Editing a nanobody against a Trichinella immunoglobulin domain protein

The starting design is a 126-residue nanobody that sits against strands and loops of its target, a putative immunoglobulin domain protein from Trichinella.

Starting design: DVQLVESGGGLVQAGGSLRLSCAASGFTISDYYMYWGRQAPGKGREWVSGIFPGSDYTAYASSVKGRFTISRDNAKNTLYLQMNNLKPEDTALYYCVKVEVIYSDGGATVGSKFYWGQGTQVTVSS

Target, possibly one domain of the full protein: MWLKENVSVTALSSAEMRGELQLRCDAEGYDEPLYRWYHNGHRLRRSERVTWRGRRLTVHAVTVHDNGVYSCEAENSAGIVRSFEDYVLSLPVR

Backbone model:
Amino acid sequence: MWLKENVSVTALSSAEMRGELQLRCDAEGYDEPLYRWYHNGHRLRRSERVTWRGRRLTVHAVTVHDNGVYSCEAENSAGIVRSFEDYVLSLPVR
Amino acid sequence: DVQLVESGGGLVQAGGSLRLSCAASGFTISDYYMYWGRQAPGKGREWVSGIFPGSDYTAYASSVKGRFTISRDNAKNTLYLQMNNLKPEDTALYYCVKVEVIYSDGGATVGSKFYWGQGTQVTVSS
């Protein structure tokens, strides 16, 4: 069982106003980690707009209110790692 | 050229306070997302606190919320981290980070580029 340090959050596609933000938590480990997602340090909750499956987070219909830092945690039997190189969403304000 | 120079670290007893500074050159700090990170000996890097462009919205890691305050002085182009009620677990190399968002021709966010300072050491003794 192992879990690599220095996890990154990577965009899977470009994000634009009212579009879809798709992020991946680039953790490496065995066994396969469980994932948690954060926006500006606050734990994200599932909703119609905010979903995730494993290492992939999707935020639908993004607006300037979704701007900020997206980070993740990955946990397996070897431990917990928090992402360091986080993703910053910065849609234009008007 | 982007440069980030941290200062204000040192040795302090638990319960004490320090104020870190990050003097920035080559860009205007209020135009970019900036944050403080830290790395304790033998550990990975940890995000501590960030401040967003255009507004004074700030965010904190749960381990420091209520004790640390991020701020900036736009006239001095300097980012600050006020650290109060310091604990031994706050011992780390602290560094500031500028994040440059990369946009497509259509204005969509496509990525980020990170610029790092060299850091300033904070050591908290019990």

Residues are numbered sequentially along each chain, not by an antibody scheme. All three of the binder's variable loops take part. In CDR1, Tyr33 rests on target Val69 and Val88. In CDR2, Phe52, Tyr57 and Ala59 gather around target Asn40. CDR3 reaches from target Ser14, Ala15 and Glu16 to Glu85, Tyr87, Val88 and Ser90, while the binder's framework residues Arg45, Tyr95 and Trp116 meet target Phe84. Every structure and binding outcome here comes from computational prediction, not measurement.

Round 1. Problem: What does Asp105Gly do by removing a charged side chain from CDR3? Solution: Computed binding goes down, and the starting design remains the running best. Asp105 has no stable contact with the target, yet the glycine variant cannot be placed reliably. Glycine may loosen the loop, but the contacts offer no explanation.

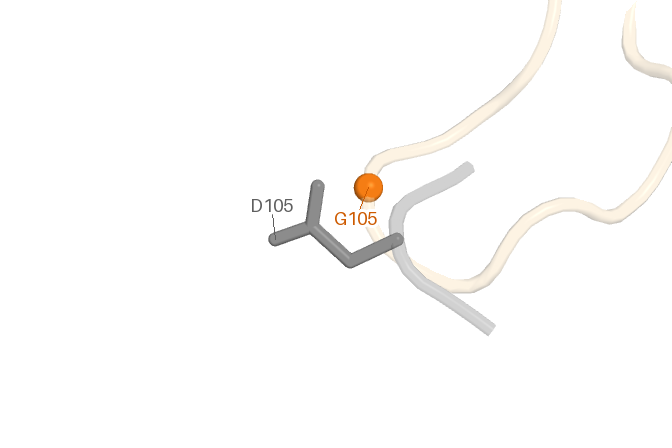
The site of Asp105Gly, with the old residue gray and the new one orange; target residues, blue in close-ups, are too distant to appear here. Each close-up shows one of several predicted models, with close polar atoms joined by dashes; the text follows the consensus of the predictions, so the two can differ.

Round 2. Problem: How does Ser112Asn, a longer polar side chain in CDR3, fare? Solution: Computed binding goes up, and the edit enters the running best. Serine only grazes target Val88. Asparagine lies against target Tyr87 and Val88 and hydrogen-bonds to the Val88 backbone. Its amide seems to have the reach to engage this strand.

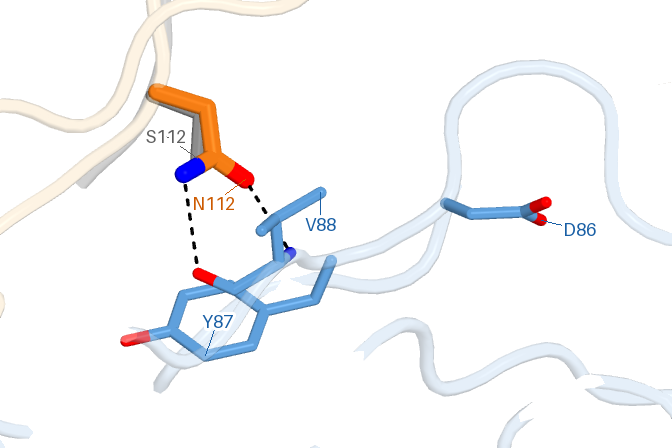
Ser112Asn beside target Asp86, Tyr87 and Val88.

Round 3. Problem: What follows when Tyr33Leu trades a CDR1 ring for a branched side chain? Solution: The edit sends computed binding down and is dropped. Tyrosine covers target Val69 and Val88, whereas leucine reaches only Val88. Binder Phe52 also loses touch with Val69. Spanning both valines probably takes a broader side chain.

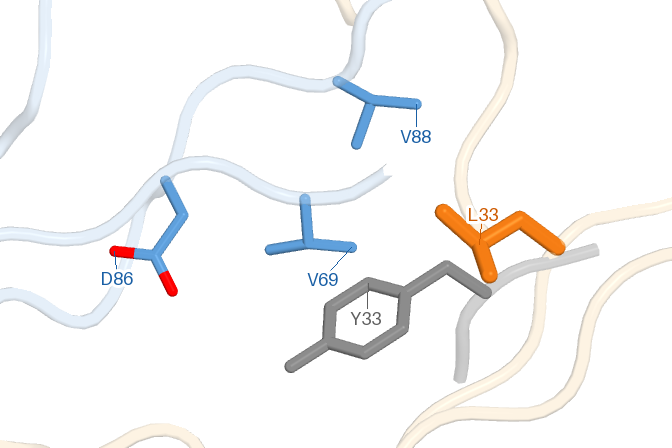
Tyr33Leu with target Val69, Asp86 and Val88.

Round 4. Problem: Tyr57Phe removes a hydroxyl from CDR2, with what effect? Solution: Computed binding holds about level, so the running best keeps tyrosine. Tyr57 hydrogen-bonds to target His42 and the backbone of target Asn40. Phenylalanine touches both residues without those bonds, which suggests that they add little.

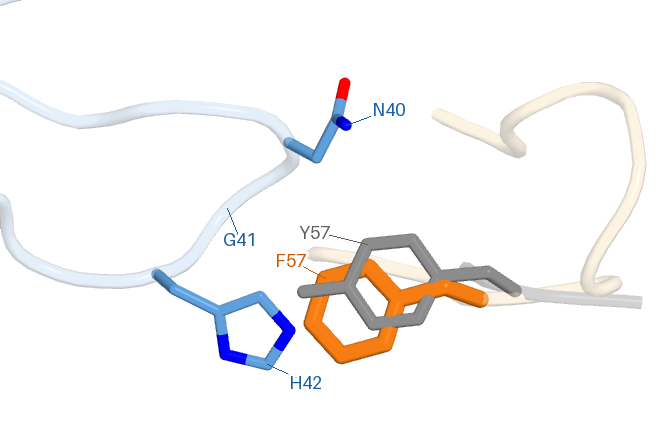
Tyr57Phe next to target Asn40, Gly41 and His42.

Round 5. Problem: What happens when Tyr33Asn puts a small amide in CDR1? Solution: Computed binding goes down sharply, and Tyr33 stays. The ring that lay on target Val69 and Val88 is gone, and no dependable binding arrangement emerges. A short polar group is presumably a poor cover for two hydrophobic side chains.

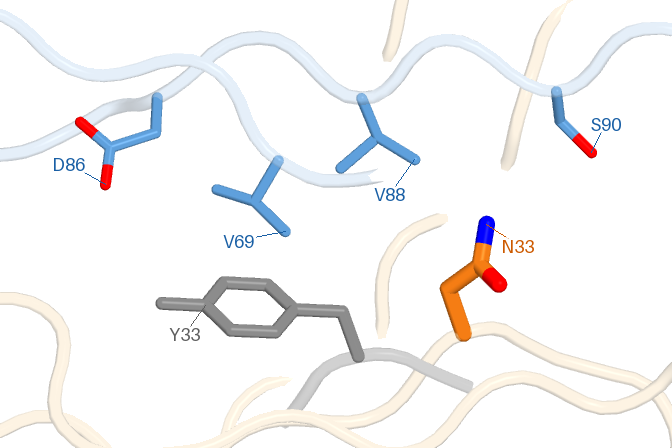
Tyr33Asn with target Val69, Asp86, Val88 and Ser90.

Round 6. Problem: How does the design respond to Asn112Gly in CDR3? Solution: Computed binding goes far down, so the edit is discarded. Glycine has no side chain to lean on target Tyr87 and Val88 or bond to the Val88 backbone, and the binder's placement becomes uncertain. Added flexibility may compound the loss.

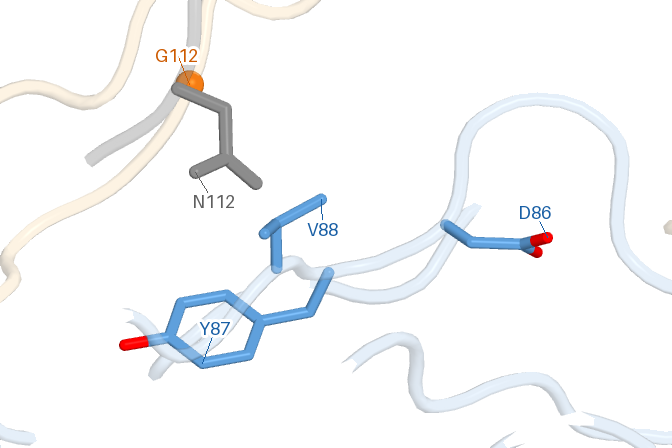
Asn112Gly beside target Asp86, Tyr87 and Val88.

Round 7. Problem: What comes of Tyr57Pro, which constrains the CDR2 backbone? Solution: Computed binding is roughly unchanged, and the running best stands. Proline gives up tyrosine's contacts with target Asn40 and His42 and makes no lasting ones of its own. A residue can apparently touch the target without carrying much of the interface.

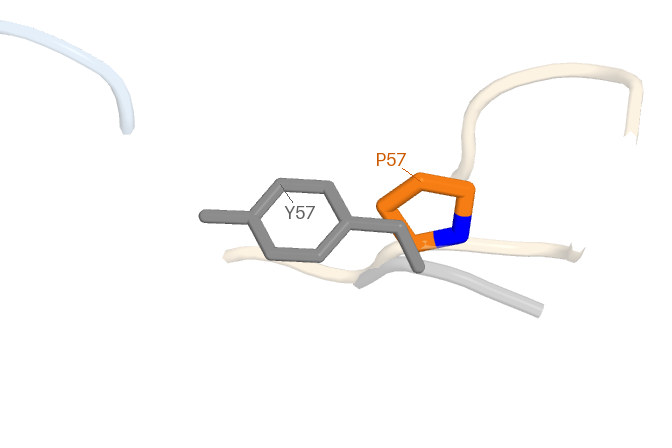
Tyr57Pro, with the old binder overlaid on the new pose and no target residue near enough to draw.

Round 8. Problem: Where does Tyr35Lys, a positive charge in CDR1, take the design? Solution: Computed binding goes steeply down, and tyrosine is retained. Tyr35 only brushes target Phe84, yet with lysine the model finds no convincing fit. So light a contact does not explain the loss; the ring may help support the nanobody's own binding face.

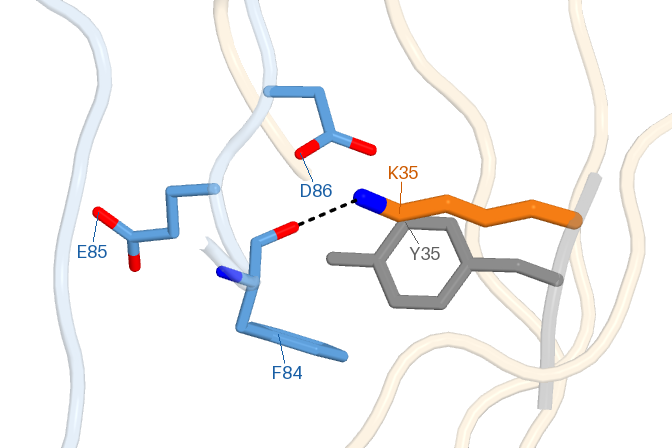
Tyr35Lys near target Phe84, Glu85 and Asp86.

Round 9. Problem: What does an aromatic ring in CDR3, through Asn112Phe, bring? Solution: It takes computed binding a long way down, and Asn112 remains. Asparagine fits against target Tyr87 and Val88, while the variant has no trustworthy position on the target. Phenylalanine's side chain cannot hydrogen-bond to the Val88 backbone and may also be too bulky.

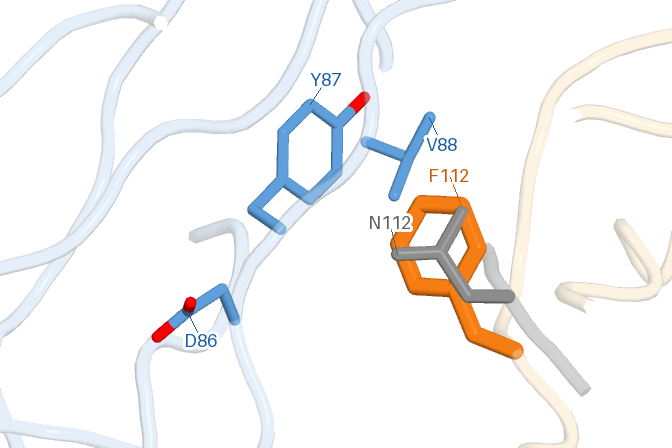
Asn112Phe with target Asp86, Tyr87 and Val88.

Round 10. Problem: What is the effect of Tyr103Phe, which removes a CDR3 hydroxyl? Solution: Computed binding hardly moves, and the edit is not adopted. Tyrosine hydrogen-bonds to both the side chain and backbone of target Ser90. Phenylalanine simply rests against that serine, which appears to be enough.

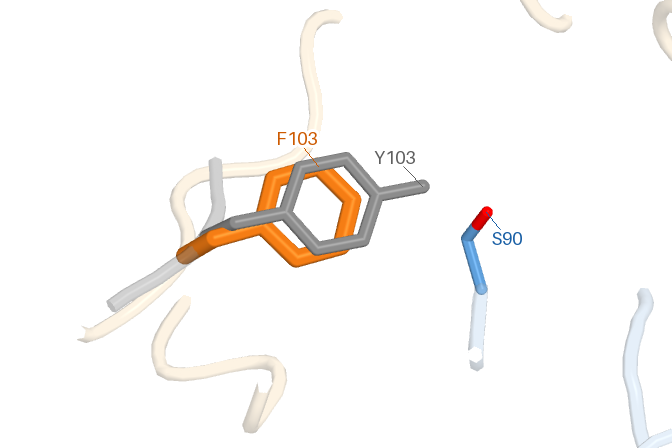
Tyr103Phe beside target Ser90.

Round 11. Problem: How do Tyr33His + Tyr57Thr, in CDR1 and CDR2, fare together? Solution: Computed binding goes down, and neither edit is kept. His33 holds target Val88 but loses Val69, while Thr57 gives up target Asn40 and His42. Earlier rounds make position 33 the likelier cause, though this pair cannot separate the two.

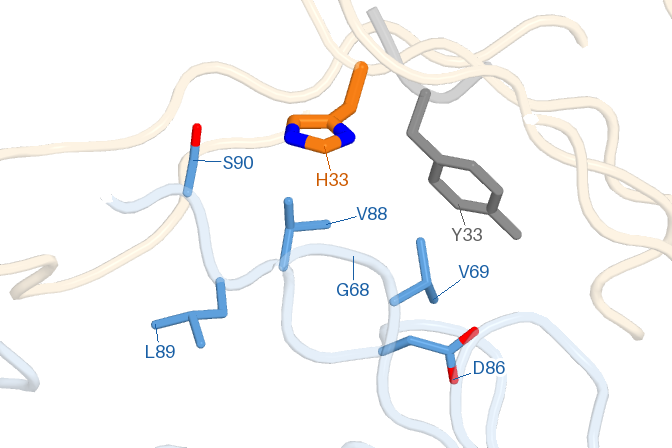
Tyr33His among target Gly68, Val69, Asp86, Val88, Leu89 and Ser90.

Round 12. Problem: Phe52Tyr adds a hydroxyl in CDR2, with what result? Solution: Computed binding goes up, making this the running best. The ring keeps target Asn40 and Val69 and now also reaches Gly41. Elsewhere, binder Tyr33 gains packing and a hydrogen bond with target Asp86, while binder Tyr103 loses its bond to the target Ser90 backbone. A polar tip plausibly suits this loop, and the adjustment around Tyr33 may contribute.

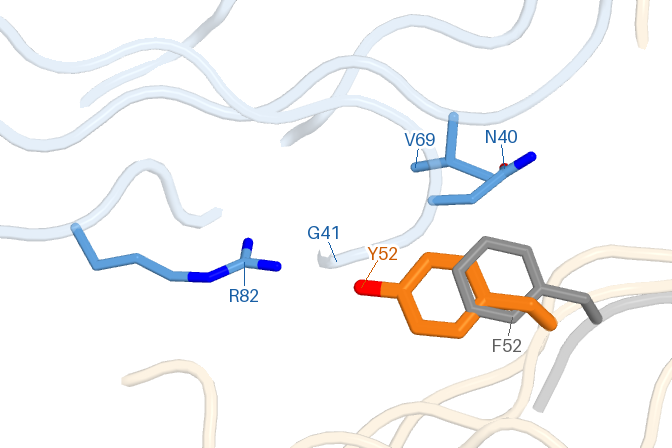
Phe52Tyr with target Asn40, Gly41, Val69 and Arg82.

Round 13. Problem: What happens when Tyr35Trp enlarges a CDR1 ring? Solution: Computed binding goes down heavily, so Tyr35 stays. In the running best, this tyrosine now lies against target Phe84 and hydrogen-bonds to its backbone. Tryptophan instead meets target Val69, Asp86 and Val88. Binder Tyr33 loses its packing with target Asp86, and binder Tyr57 with target Gly41 and His42. The larger ring seems to unsettle the surrounding fit.

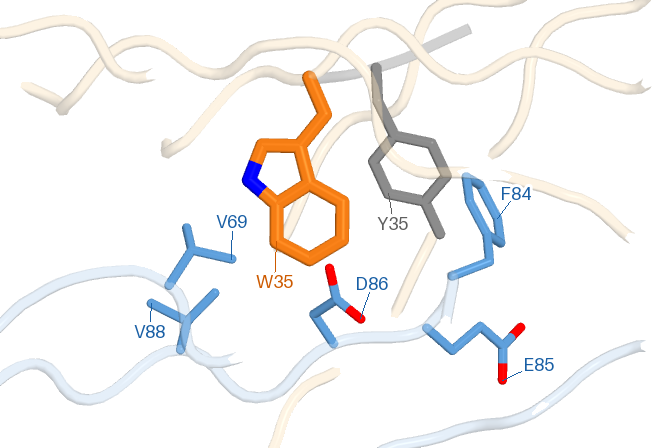
Tyr35Trp among target Val69, Phe84, Glu85, Asp86 and Val88.

Round 14. Problem: What does Asp105Gly do now that the binder carries Asn112 and Tyr52? Solution: Again computed binding goes down, leaving the running best as it is. Neither residue at 105 holds a target contact. Binder Tyr103 regains its bond to the target Ser90 backbone, but packing is lost between binder Tyr33 and target Asp86, and between binder Tyr57 and target Gly41. The effect looks indirect.

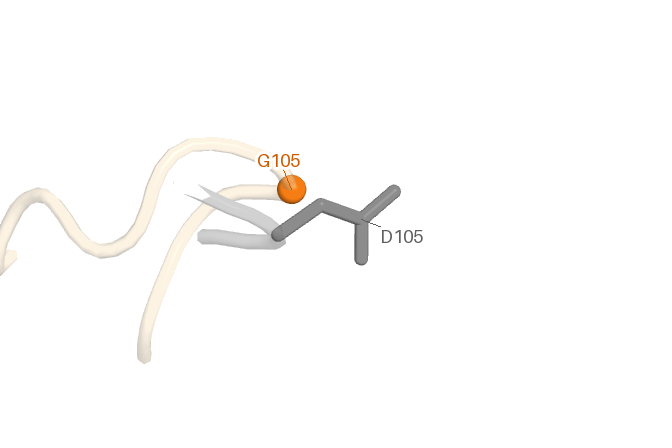
Asp105Gly, with no target residue within drawing distance.

Round 15. Problem: What results from Ala59Asp + Asp105Gly, adding an acid in CDR2 and removing one from CDR3? Solution: Computed binding goes up, and both edits join the running best. Ala59 by now has no persistent target contact, Asp59 only skims target Gly41, and position 105 stays clear. Binder Tyr103 recovers its bond to the target Ser90 backbone, while binder Tyr57 leaves Gly41. Only Ala59Asp distinguishes this design from round 14, so it appears to help, at least alongside Gly105. Its faint contact does not show why.

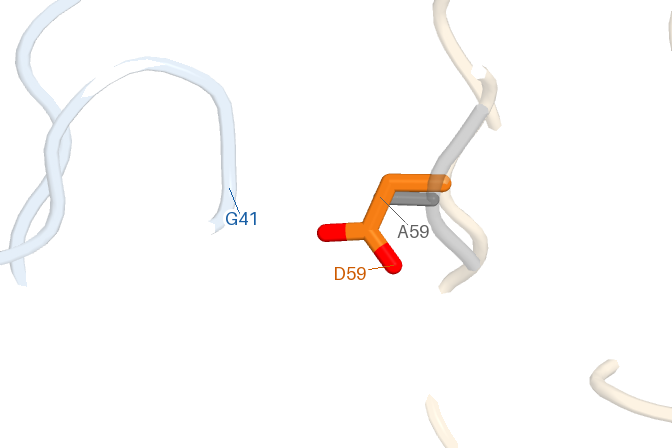
Ala59Asp near target Gly41.

Round 16. Problem: How does Asn112Ser, restoring the original CDR3 residue, fare in this setting? Solution: With serine back, computed binding goes down, and Asn112 is kept. Serine makes only glancing contact with target Asp86, Tyr87 and Val88, and the bond to the Val88 backbone disappears. Binder Trp47 also loses target Phe84, binder Tyr57 loses target Asn40, and binder Tyr103 loses its bond to the target Ser90 backbone. Asparagine may therefore steady the wider interface.

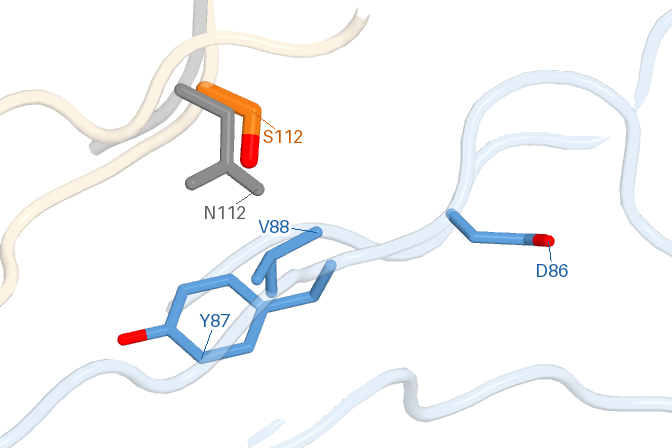
Asn112Ser beside target Asp86, Tyr87 and Val88.

The overall best is the design from round 15, carrying Phe52Tyr + Ala59Asp + Asp105Gly + Ser112Asn. Its computed binding is far above that of the start, although its interface is predicted with only moderate confidence.

Final design: DVQLVESGGGLVQAGGSLRLSCAASGFTISDYYMYWGRQAPGKGREWVSGIYPGSDYTDYASSVKGRFTISRDNAKNTLYLQMNNLKPEDTALYYCVKVEVIYSGGGATVGNKFYWGQGTQVTVSS

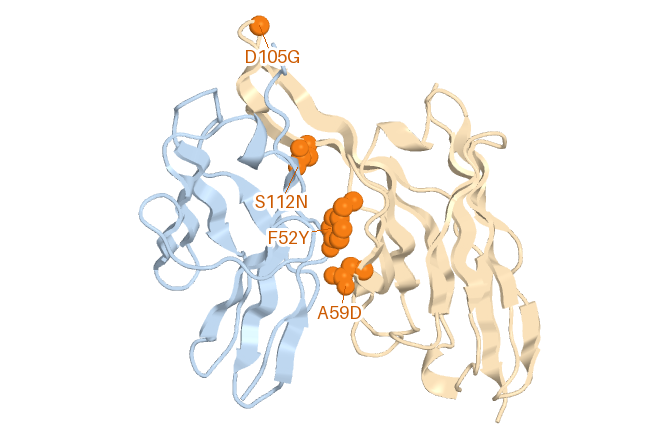
The whole final complex, with the target pale blue, the binder pale orange and the side chains that differ from the start as orange spheres.

What, then, does this target want? The predictions favor a binder that covers target Val69 and the stretch from Phe84 to Ser90, combining close packing with hydrogen bonds. At binder position 112 they favor asparagine, which reaches the target Val88 backbone. They favor tyrosine at 33 to span target Val69 and Val88 and bond to Asp86, at 35 to engage target Phe84, and at 52 to meet target Asn40, Gly41 and Val69. The binder's framework contacts around target Phe84 and the backbone pairing of binder Thr109 with target Ala15 appear in both the starting and final designs, but no edit tests them.

Binder position 57 tolerates phenylalanine or proline, and 103 can spare its hydroxyl. Asp59 with Gly105 is favored as a pair, while Gly105 alone is not. The predictions argue against smaller side chains at 33, lysine or tryptophan at 35, and glycine, serine or phenylalanine at 112.